# An antibody Fv against a DUF4286 family protein

The binder covers a helical stretch and a neighboring strand of its target, a DUF4286 family protein from a Bacteroidota bacterium. All structures and binding effects described here come from prediction rather than measurement.

Target: MRIYAVRVELEAEIAEAWQRWMVHTHIPEVLQTGYFRGHRFGEVVEPPPPAGYRTFLVLYEAASAESLQAYLEKEAPRLRAAYPPEFQGRFRAERWVWEMR

Starting Fv: VH: EVQLVESGGGLVQPGGSLRLSCAASGFIFDEDVMTWVRQAPGKGLEWIGYIYGYDGITYYASWAKSRSTISRDTSKNTVYLQMGSLRAEDMAVYYCARLDYYRGFIIDAWGQGTTVTVSS VL: AIRMTQSPSSFSASTGDRVTITCQASESIGKSLSWYQQKPGKAPKLLIYYADDLQSGVPSRFSGSGSGTDFTLTISSLQPEDFATYYCAQFNVRPTPNYVFGGGTKVEIK

Structure prediction before any mutation:
């Protein structure tokens, strides 16, 4: 199983609105593509974020490397481009792909 | 053990309203999504709407939106369905259920249902 | 909105038969499909999610397959407790959240 991990560091001022958008819109849209069997989402508590920021981690569970590759090619560009303008320039994202042992 | 117990069913006259309760136990109410689904006699399953435990925000099927309200009382671990302007086609078994938000909104727990009868 | 079409609507089978039930989505949903079992007078029960993942506690004679628009639930050797109605279901968030069930397939004793 492959995990697609996205770490997002946000200005604290937008974190509540961004979290609501993630929970109600973005995560459901990612799962609706059908390339992932589930997800986990949470706020990073340790290590603490820099002052004025909050950090979140979302993990998407892909059943196979092929499923994840298809998502990254067919859907990810569209979903990244759909980010609300009010968040642009106020966050940064880091991404990893894990192989579950 | 997850348990969902619906109550508040019974006989209602056309044009009347219903208020159903769903008492939940065995899980953290604030971390899940609760939904109402109904089944008319001899018919299939029909989704009504759901409520996020996280923030109480609700979503409804288009047919239900104008006359339905889903709400919650987190202190009682209880979800409610109110529906007005009832008609004969609203006669059904009404189920409370839990959506597993983390596994793509699958329904992983169901109550036994409460029956609403609409007299003519 | 996405529609889910199940077939057949009903059929008769004997204990020990291999049973196949199909579900078709009106547009591609990847593997975002679940299967539920409902016995008369009872609430539905989750069998399969993500098209082919078996829910904990569900017997291994149940299996799912498919992706895109065409999905299949298979019971490899029908048992007496398997005479029930089976529903597929799909969730979508666009344009607004909507949970869609198939019309159901009733498996009756021959």
């Amino acid at each position: 199983m492959r995990i697609y991990a996205v770490r997002v560091e946000l200005e604290a001022e937008i974190a509540e609105a961004w979290q609501r958008w993630m929970v109600h819109t973005h995560i459901p849209e990612v799962l609706q593509t059908g390339y992932f069997r589930g997800h986990r989402f949470g706020e990073v508590v340790e290590p603490p974020p820099p002052a004025g920021y909050r950090t979140f981690l979302v993990l998407y569970e892909a059943a196979s490397a092929e499923s994840l590759q298809a998502y990254l090619e067919k859907e990810a560009p569209r979903l990244r481009a759909a980010y609300p303008p009010e968040f642009q320039g106020r966050f940064r994202a880091e991404r990893w792909v894990w192989e579950m042992r | 053990e997850v348990q969902l117990v619906e109550s508040g069913g019974g006989l209602v006259q056309p044009g009347g309203s219903l208020r159903l309760s769903c008492a939940a136990s065995g899980f953290i109410f604030d971390e899940d999504v609760m939904t109402w689904v109904r089944q008319a006699p001899g018919k299939g399953l029909e989704w009504i709407g759901y409520i996020y435990g996280y923030d109480g925000i609700t979503y409804y099927a288009s047919w239900a939106k104008s006359r339905s309200t889903i709400s919650r009382d987190t202190s009682k671990n209880t979800v409610y369905l109110q529906m007005g302007s009832l008609r004969a086609e609203d006669m059904a078994v009404y189920y409370c259920a839990r959506l597993d938000y983390y596994r793509g909104f699958i329904i992983d727990a169901w109550g036994q249902g409460t029956t609403v009868t609409v007299s003519s | 909105a996405i529609r889910m079409t199940q077939s057949p609507s009903s059929f008769s089978a004997s204990t020990g038969d291999r049973v196949t039930i199909t579900c078709q989505a009106s547009e591609s949903i990847g593997k975002s499909l679940s299967w539920y079992q409902q016995k008369p007078g009872k609430a539905p029960k989750l069998l399969i999610y993500y098209a082919d993942d078996l829910q904990s506690g569900v017997p291994s004679r149940f299996s799912g397959s498919g992706s895109g628009t065409d999905f299949t639930l298979t019971i490899s050797s029908l048992q007496p407790e398997d005479f029930a109605t089976y529903y597929c279901a799909q969730f979508n968030v666009r344009p607004t959240p909507n949970y869609v069930f198939g019309g159901g397939t009733k498996v009756e004793i021959k």

Binder residues carry VH or VL, unprefixed residues belong to the target, and numbering is sequential along each chain. Each trial modifies the incumbent, the best design so far, and is compared with it.

## CDR-H2 at the helix

Problem 1. How does VH Y52W affect binding?

Solution. The variant is expected to be a weaker binder. Tryptophan keeps tyrosine's packing on V23 and H24 and adds a hydrogen bond to H24, but VH Y59 loses its own. The larger ring may crowd this spot.

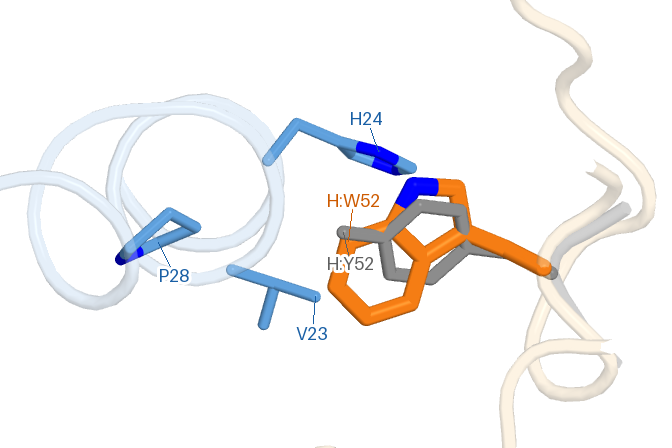
VH Y52W beside V23, H24 and P28, with the old side chain gray, the new one orange and target residues blue. Throughout, dashed lines are the polar contacts of just the one model drawn; the text goes by what most predictions agree on, which may be fewer bonds.

Problem 2. What about the smaller VH Y52L?

Solution. Weaker binding is expected again. Leucine touches H24 but not V23, and two VL hydrogen bonds to the target disappear. Which loss matters is unclear.

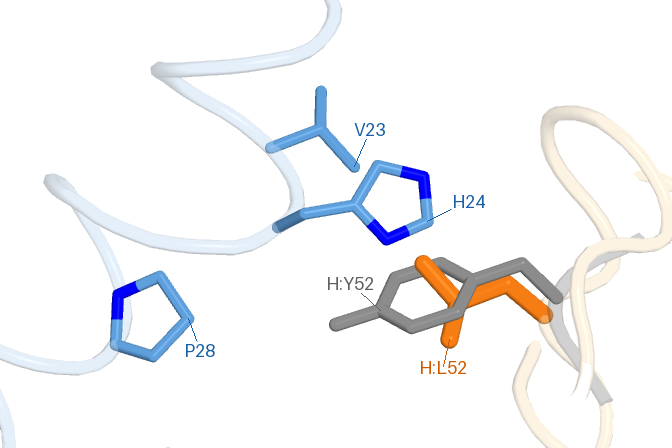
VH Y52L with V23, H24 and P28.

## CDR-L1 and CDR-L2

Problem 3. What does VL G30K + VL Y50I do?

Solution. This design is expected to be a stronger binder and becomes the incumbent. Where glycine hardly reached the target, lysine lies against T33 and forms a salt bridge with E75, although the positive R78 is close. Isoleucine contacts G34 and R37, giving up tyrosine's hydrogen bonds to the G34 and Y35 backbone. The charge pair plausibly helps, but neither change is isolated.

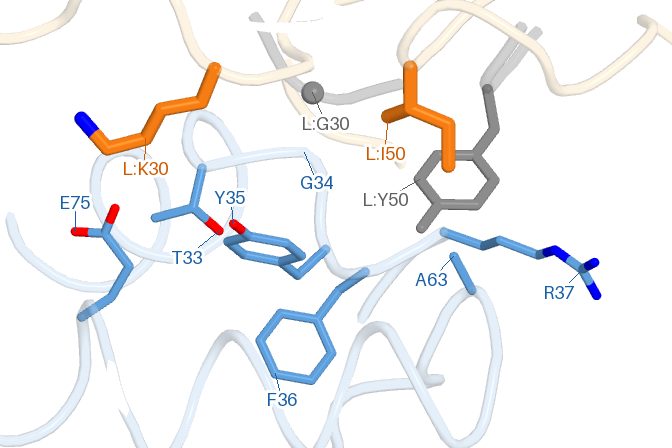
VL G30K + VL Y50I with T33, G34, Y35, R37 and E75.

Problem 4. What follows from removing a side chain with VL S32G?

Solution. Binding is expected to strengthen, so the glycine is carried forward. Serine rested against Q32, which glycine only grazes. Meanwhile VH Y101 trades its V23 contacts for a backbone hydrogen bond to H39, and VH Y102 gains G38. The extra room may let the Fv settle toward the strand.

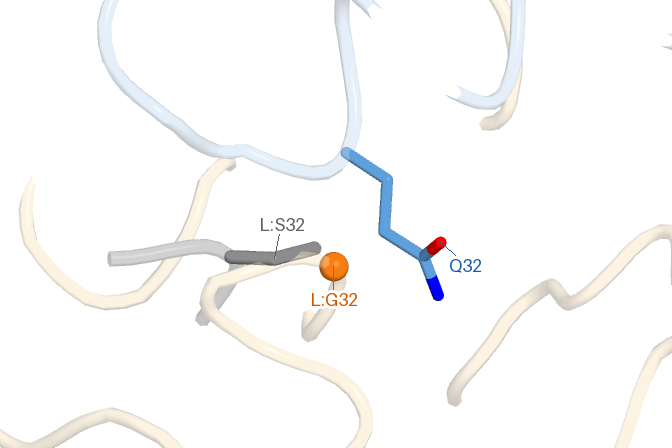
VL S32G beside Q32.

## CDR-H3 along the strand

Problem 5. How does VH Y101P fare?

Solution. It is expected to be a much weaker binder. The backbone bond to H39 survives, but tyrosine's packing on H39 and its hydrogen bond to the F41 backbone go. Proline lacks that reach and may also strain the loop.

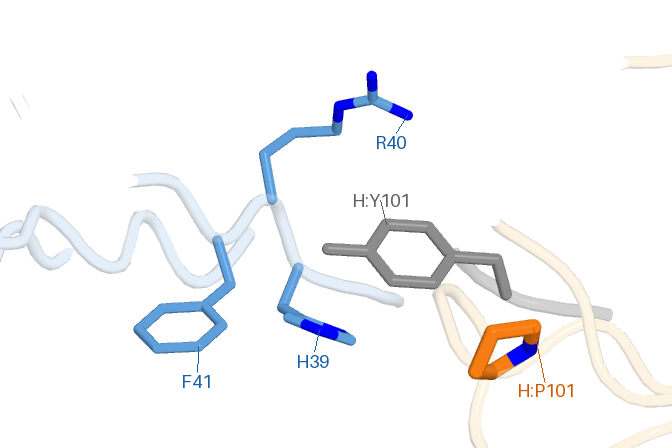
VH Y101P with H39, R40 and F41.

Problem 6. And next door, VH Y102T?

Solution. Expected binding is about the same, and the incumbent stays. Threonine gives up packing on G38, H39, R40 and E61, plus a hydrogen bond to E61, yet keeps the backbone bonds to H39. The main chain seems to matter more here than the ring.

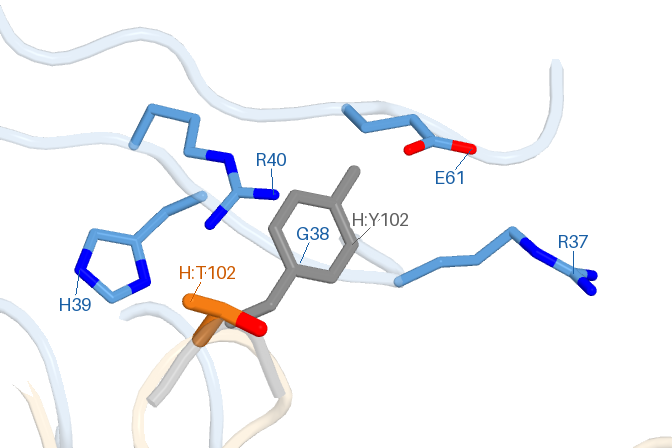
VH Y102T with G38, H39, R40 and E61.

Problem 7. What if VH R103L removes a positive charge?

Solution. Little difference in binding is expected, and the change is not kept. Both side chains merely brush L31 and R37, which probably explains the tolerance.

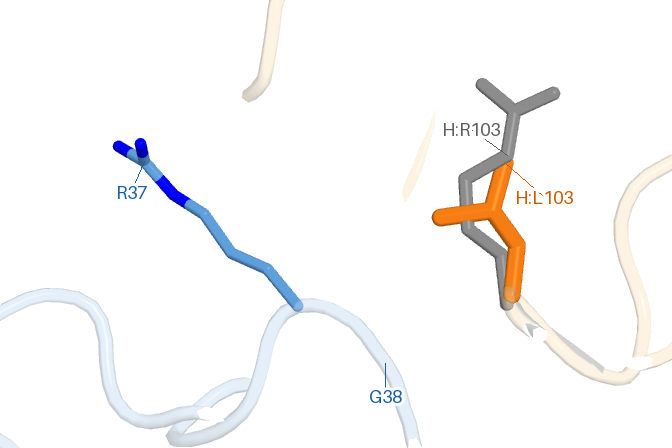
VH R103L near R37 and G38.

## CDR-H2 and CDR-L1 around the helix

Problem 8. What comes of VH D55Y + VL G32M?

Solution. The pair is expected to give a much weaker binder. Aspartate donated its charge to the patch around H24, accepting a hydrogen bond from it, while glycine left space at Q32. With both enlarged, no reliable binding arrangement emerges, and either change could be responsible.

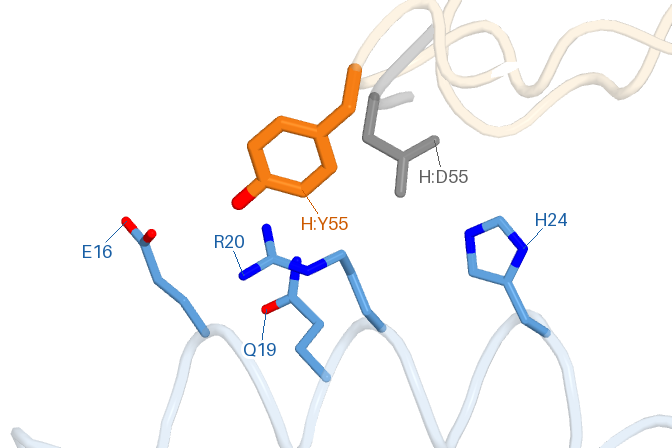
VH D55Y near Q19, R20 and H24, with the variant laid onto the earlier design's pose.

Problem 9. How does the charged VH Y52R compare?

Solution. Far weaker binding is expected. Tyrosine lay against V23 and H24, whereas the arginine variant cannot be placed with confidence. A long cation may suit that valine and histidine surface poorly.

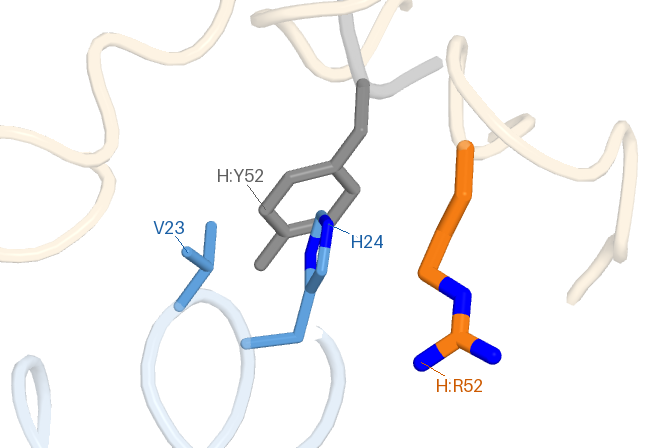
VH Y52R with V23 and H24.

Problem 10. What does the branched VL G32I bring?

Solution. It is expected to bind more weakly. Isoleucine makes the contact with Q32 that glycine nearly lacks, but VH Y101 loses its backbone bond to H39, and VH Y102 its packing on G38 and H39. Bulk here may shift CDR-H3 along the strand.

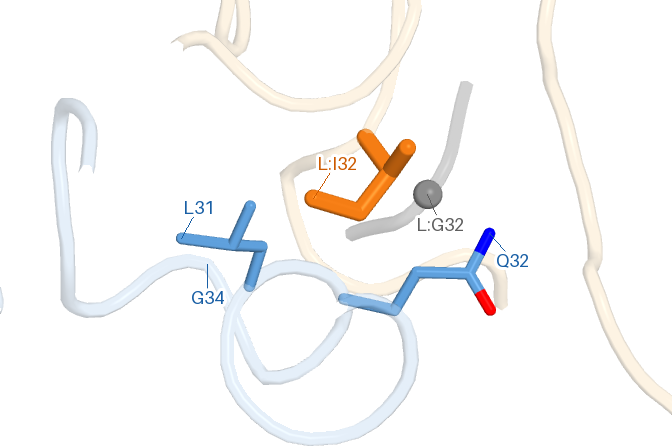
VL G32I with L31, Q32 and G34.

Problem 11. What happens with the conservative VH D55N?

Solution. A much weaker binder is expected. Aspartate hydrogen-bonded to H24, and with asparagine the model finds no dependable placement. Since the two are similar in size, the negative charge probably matters, perhaps helped by nearby R20.

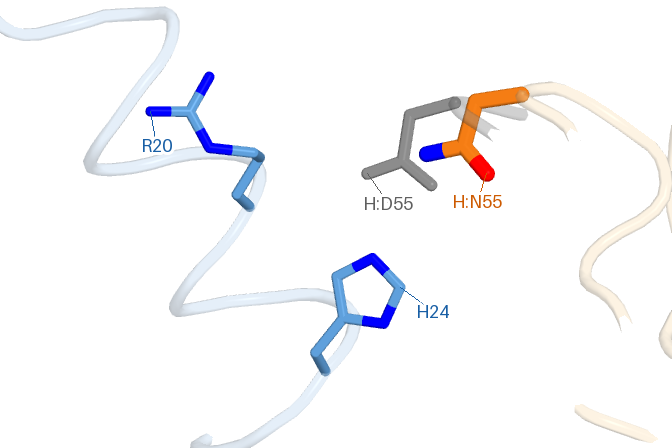
VH D55N with R20 and H24.

Problem 12. How about VL K30G + VL K31F?

Solution. Expected binding weakens. Glycine forfeits the E75 salt bridge. Phenylalanine keeps lysine's G34 contact, adds Y35 and moves the backbone hydrogen bond from Q32 to T33. The lost charge pair is a plausible cause, though the changes cannot be separated.

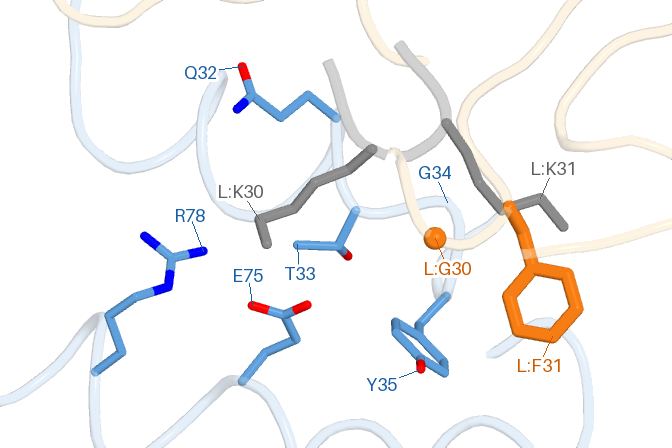
VL K30G + VL K31F with Q32, T33, G34, Y35 and E75.

Problem 13. Where does the small, polar VH Y52N land?

Solution. It is expected to bind about as well as the incumbent, which stays. Asparagine touches H24 but not V23, and VH Y59 loses its H24 bond. Similar losses accompanied leucine and tryptophan in the starting design, so these contacts alone do not explain the outcomes at this position.

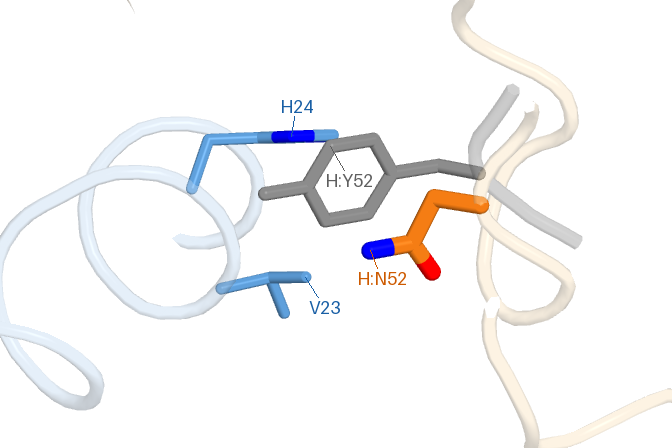
VH Y52N with V23 and H24.

Problem 14. What results from VH Y54H + VL I29D?

Solution. The design is expected to be a far weaker binder. Tyrosine covered Q19, R20 and V23, while histidine holds no consistent contact. Aspartate replaces a light touch on Q32 with a negative charge near E75. Lost packing and repulsion may both contribute.

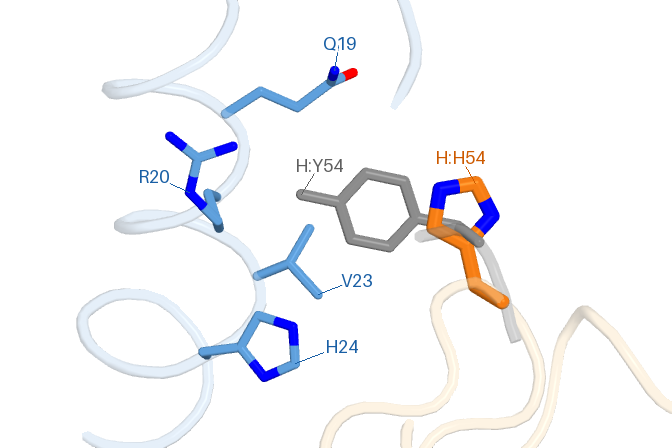
VH Y54H with Q19, R20, V23 and H24.

Problem 15. How does VL G32L behave?

Solution. Much weaker binding is expected. Leucine presses on Q32, and the same CDR-H3 strand contacts vanish as with isoleucine. This again suggests crowding, though the contacts do not explain the larger penalty.

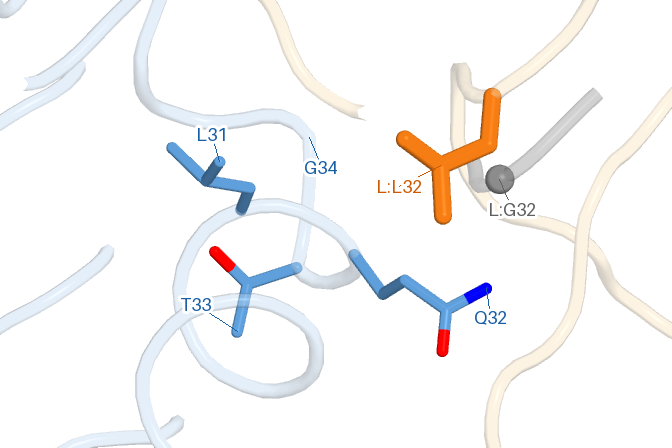
VL G32L with L31, Q32, T33 and G34.

Problem 16. What if VL G32S + VL I50Y restores two starting residues?

Solution. The result is expected to be a weaker binder. Serine, like glycine, scarcely meets Q32. Tyrosine replaces isoleucine's glancing contacts with G34 packing and a hydrogen bond to the L31 backbone, but VH Y101 loses its backbone bond to H39. This fits a preference for glycine, without isolating the tyrosine's effect.

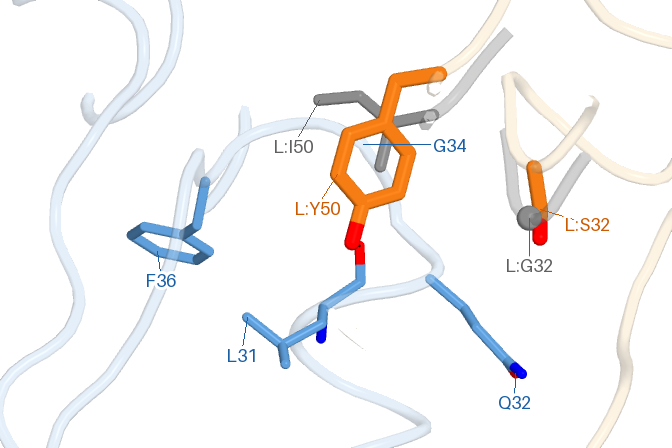
VL G32S + VL I50Y with L31, Q32, G34 and F36.

## CDR-H3 at the helix

Problem 17. What does adding a hydroxyl through VH F105Y do?

Solution. This variant is expected to be a stronger binder and takes over as incumbent. Phenylalanine only skimmed P28, whereas tyrosine packs against V23 and P28 and hydrogen-bonds to the V23 backbone. The hydroxyl probably anchors the ring against the helix.

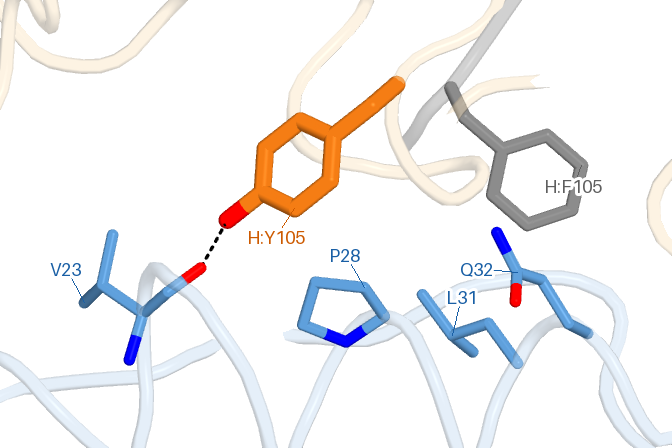
VH F105Y with V23, P28, L31 and Q32.

## CDR-L1 beside E75

Problem 18. How does VL K30Y compare?

Solution. A much weaker binder is expected. Tyrosine contacts Q32, E75 and R78 and hydrogen-bonds to R78, but lysine's salt bridge with E75 is gone. The added contacts apparently cannot replace that charge pair.

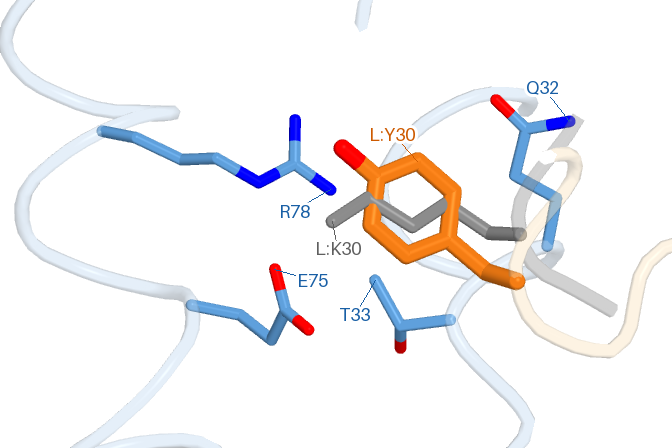
VL K30Y with Q32, T33, E75 and R78.

## What this target wants

The best design comes from trial 17. It carries VH F105Y + VL G30K + VL S32G + VL Y50I and is expected to be a far stronger binder than the start.

Final Fv: VH: EVQLVESGGGLVQPGGSLRLSCAASGFIFDEDVMTWVRQAPGKGLEWIGYIYGYDGITYYASWAKSRSTISRDTSKNTVYLQMGSLRAEDMAVYYCARLDYYRGYIIDAWGQGTTVTVSS VL: AIRMTQSPSSFSASTGDRVTITCQASESIKKGLSWYQQKPGKAPKLLIYIADDLQSGVPSRFSGSGSGTDFTLTISSLQPEDFATYYCAQFNVRPTPNYVFGGGTKVEIK

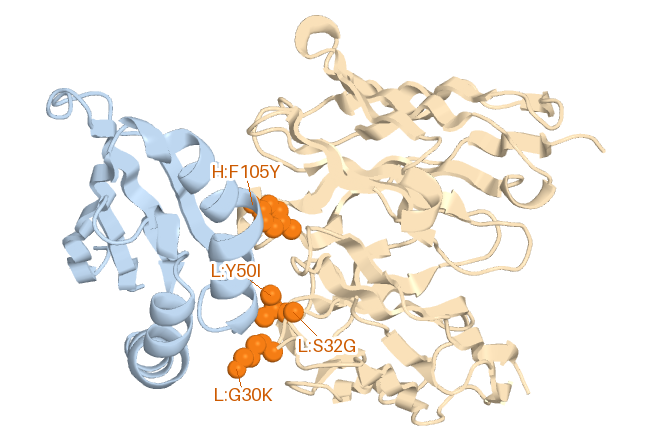
The final complex, with the target pale blue, the binder pale orange and side chains that differ from the start as orange spheres.

Along the helix, the predictions favor aspartate at VH 55 facing H24, and tyrosine at VH 105 to cover V23 and P28 and bond to the backbone. Tyrosine at VH 54 also appears useful, although it was replaced only in a pair. VH 52 accepts tyrosine or asparagine, while tryptophan, leucine and especially arginine are disfavored.

At the strand, they favor tyrosine over proline at VH 101 and backbone pairing between VH 102 and H39. The side chains at VH 102 and VH 103 tolerate the substitutions tried.

In VL, they favor lysine at 30 opposite E75 and glycine at 32 opposite Q32. Isoleucine at VL 50 is retained but never tested alone, and the salt bridge from VL R94 to E29 is untested. The predictions argue against bulk at VL 32 and against neutralizing VH D55 or VL K30, even where a replacement makes more contacts.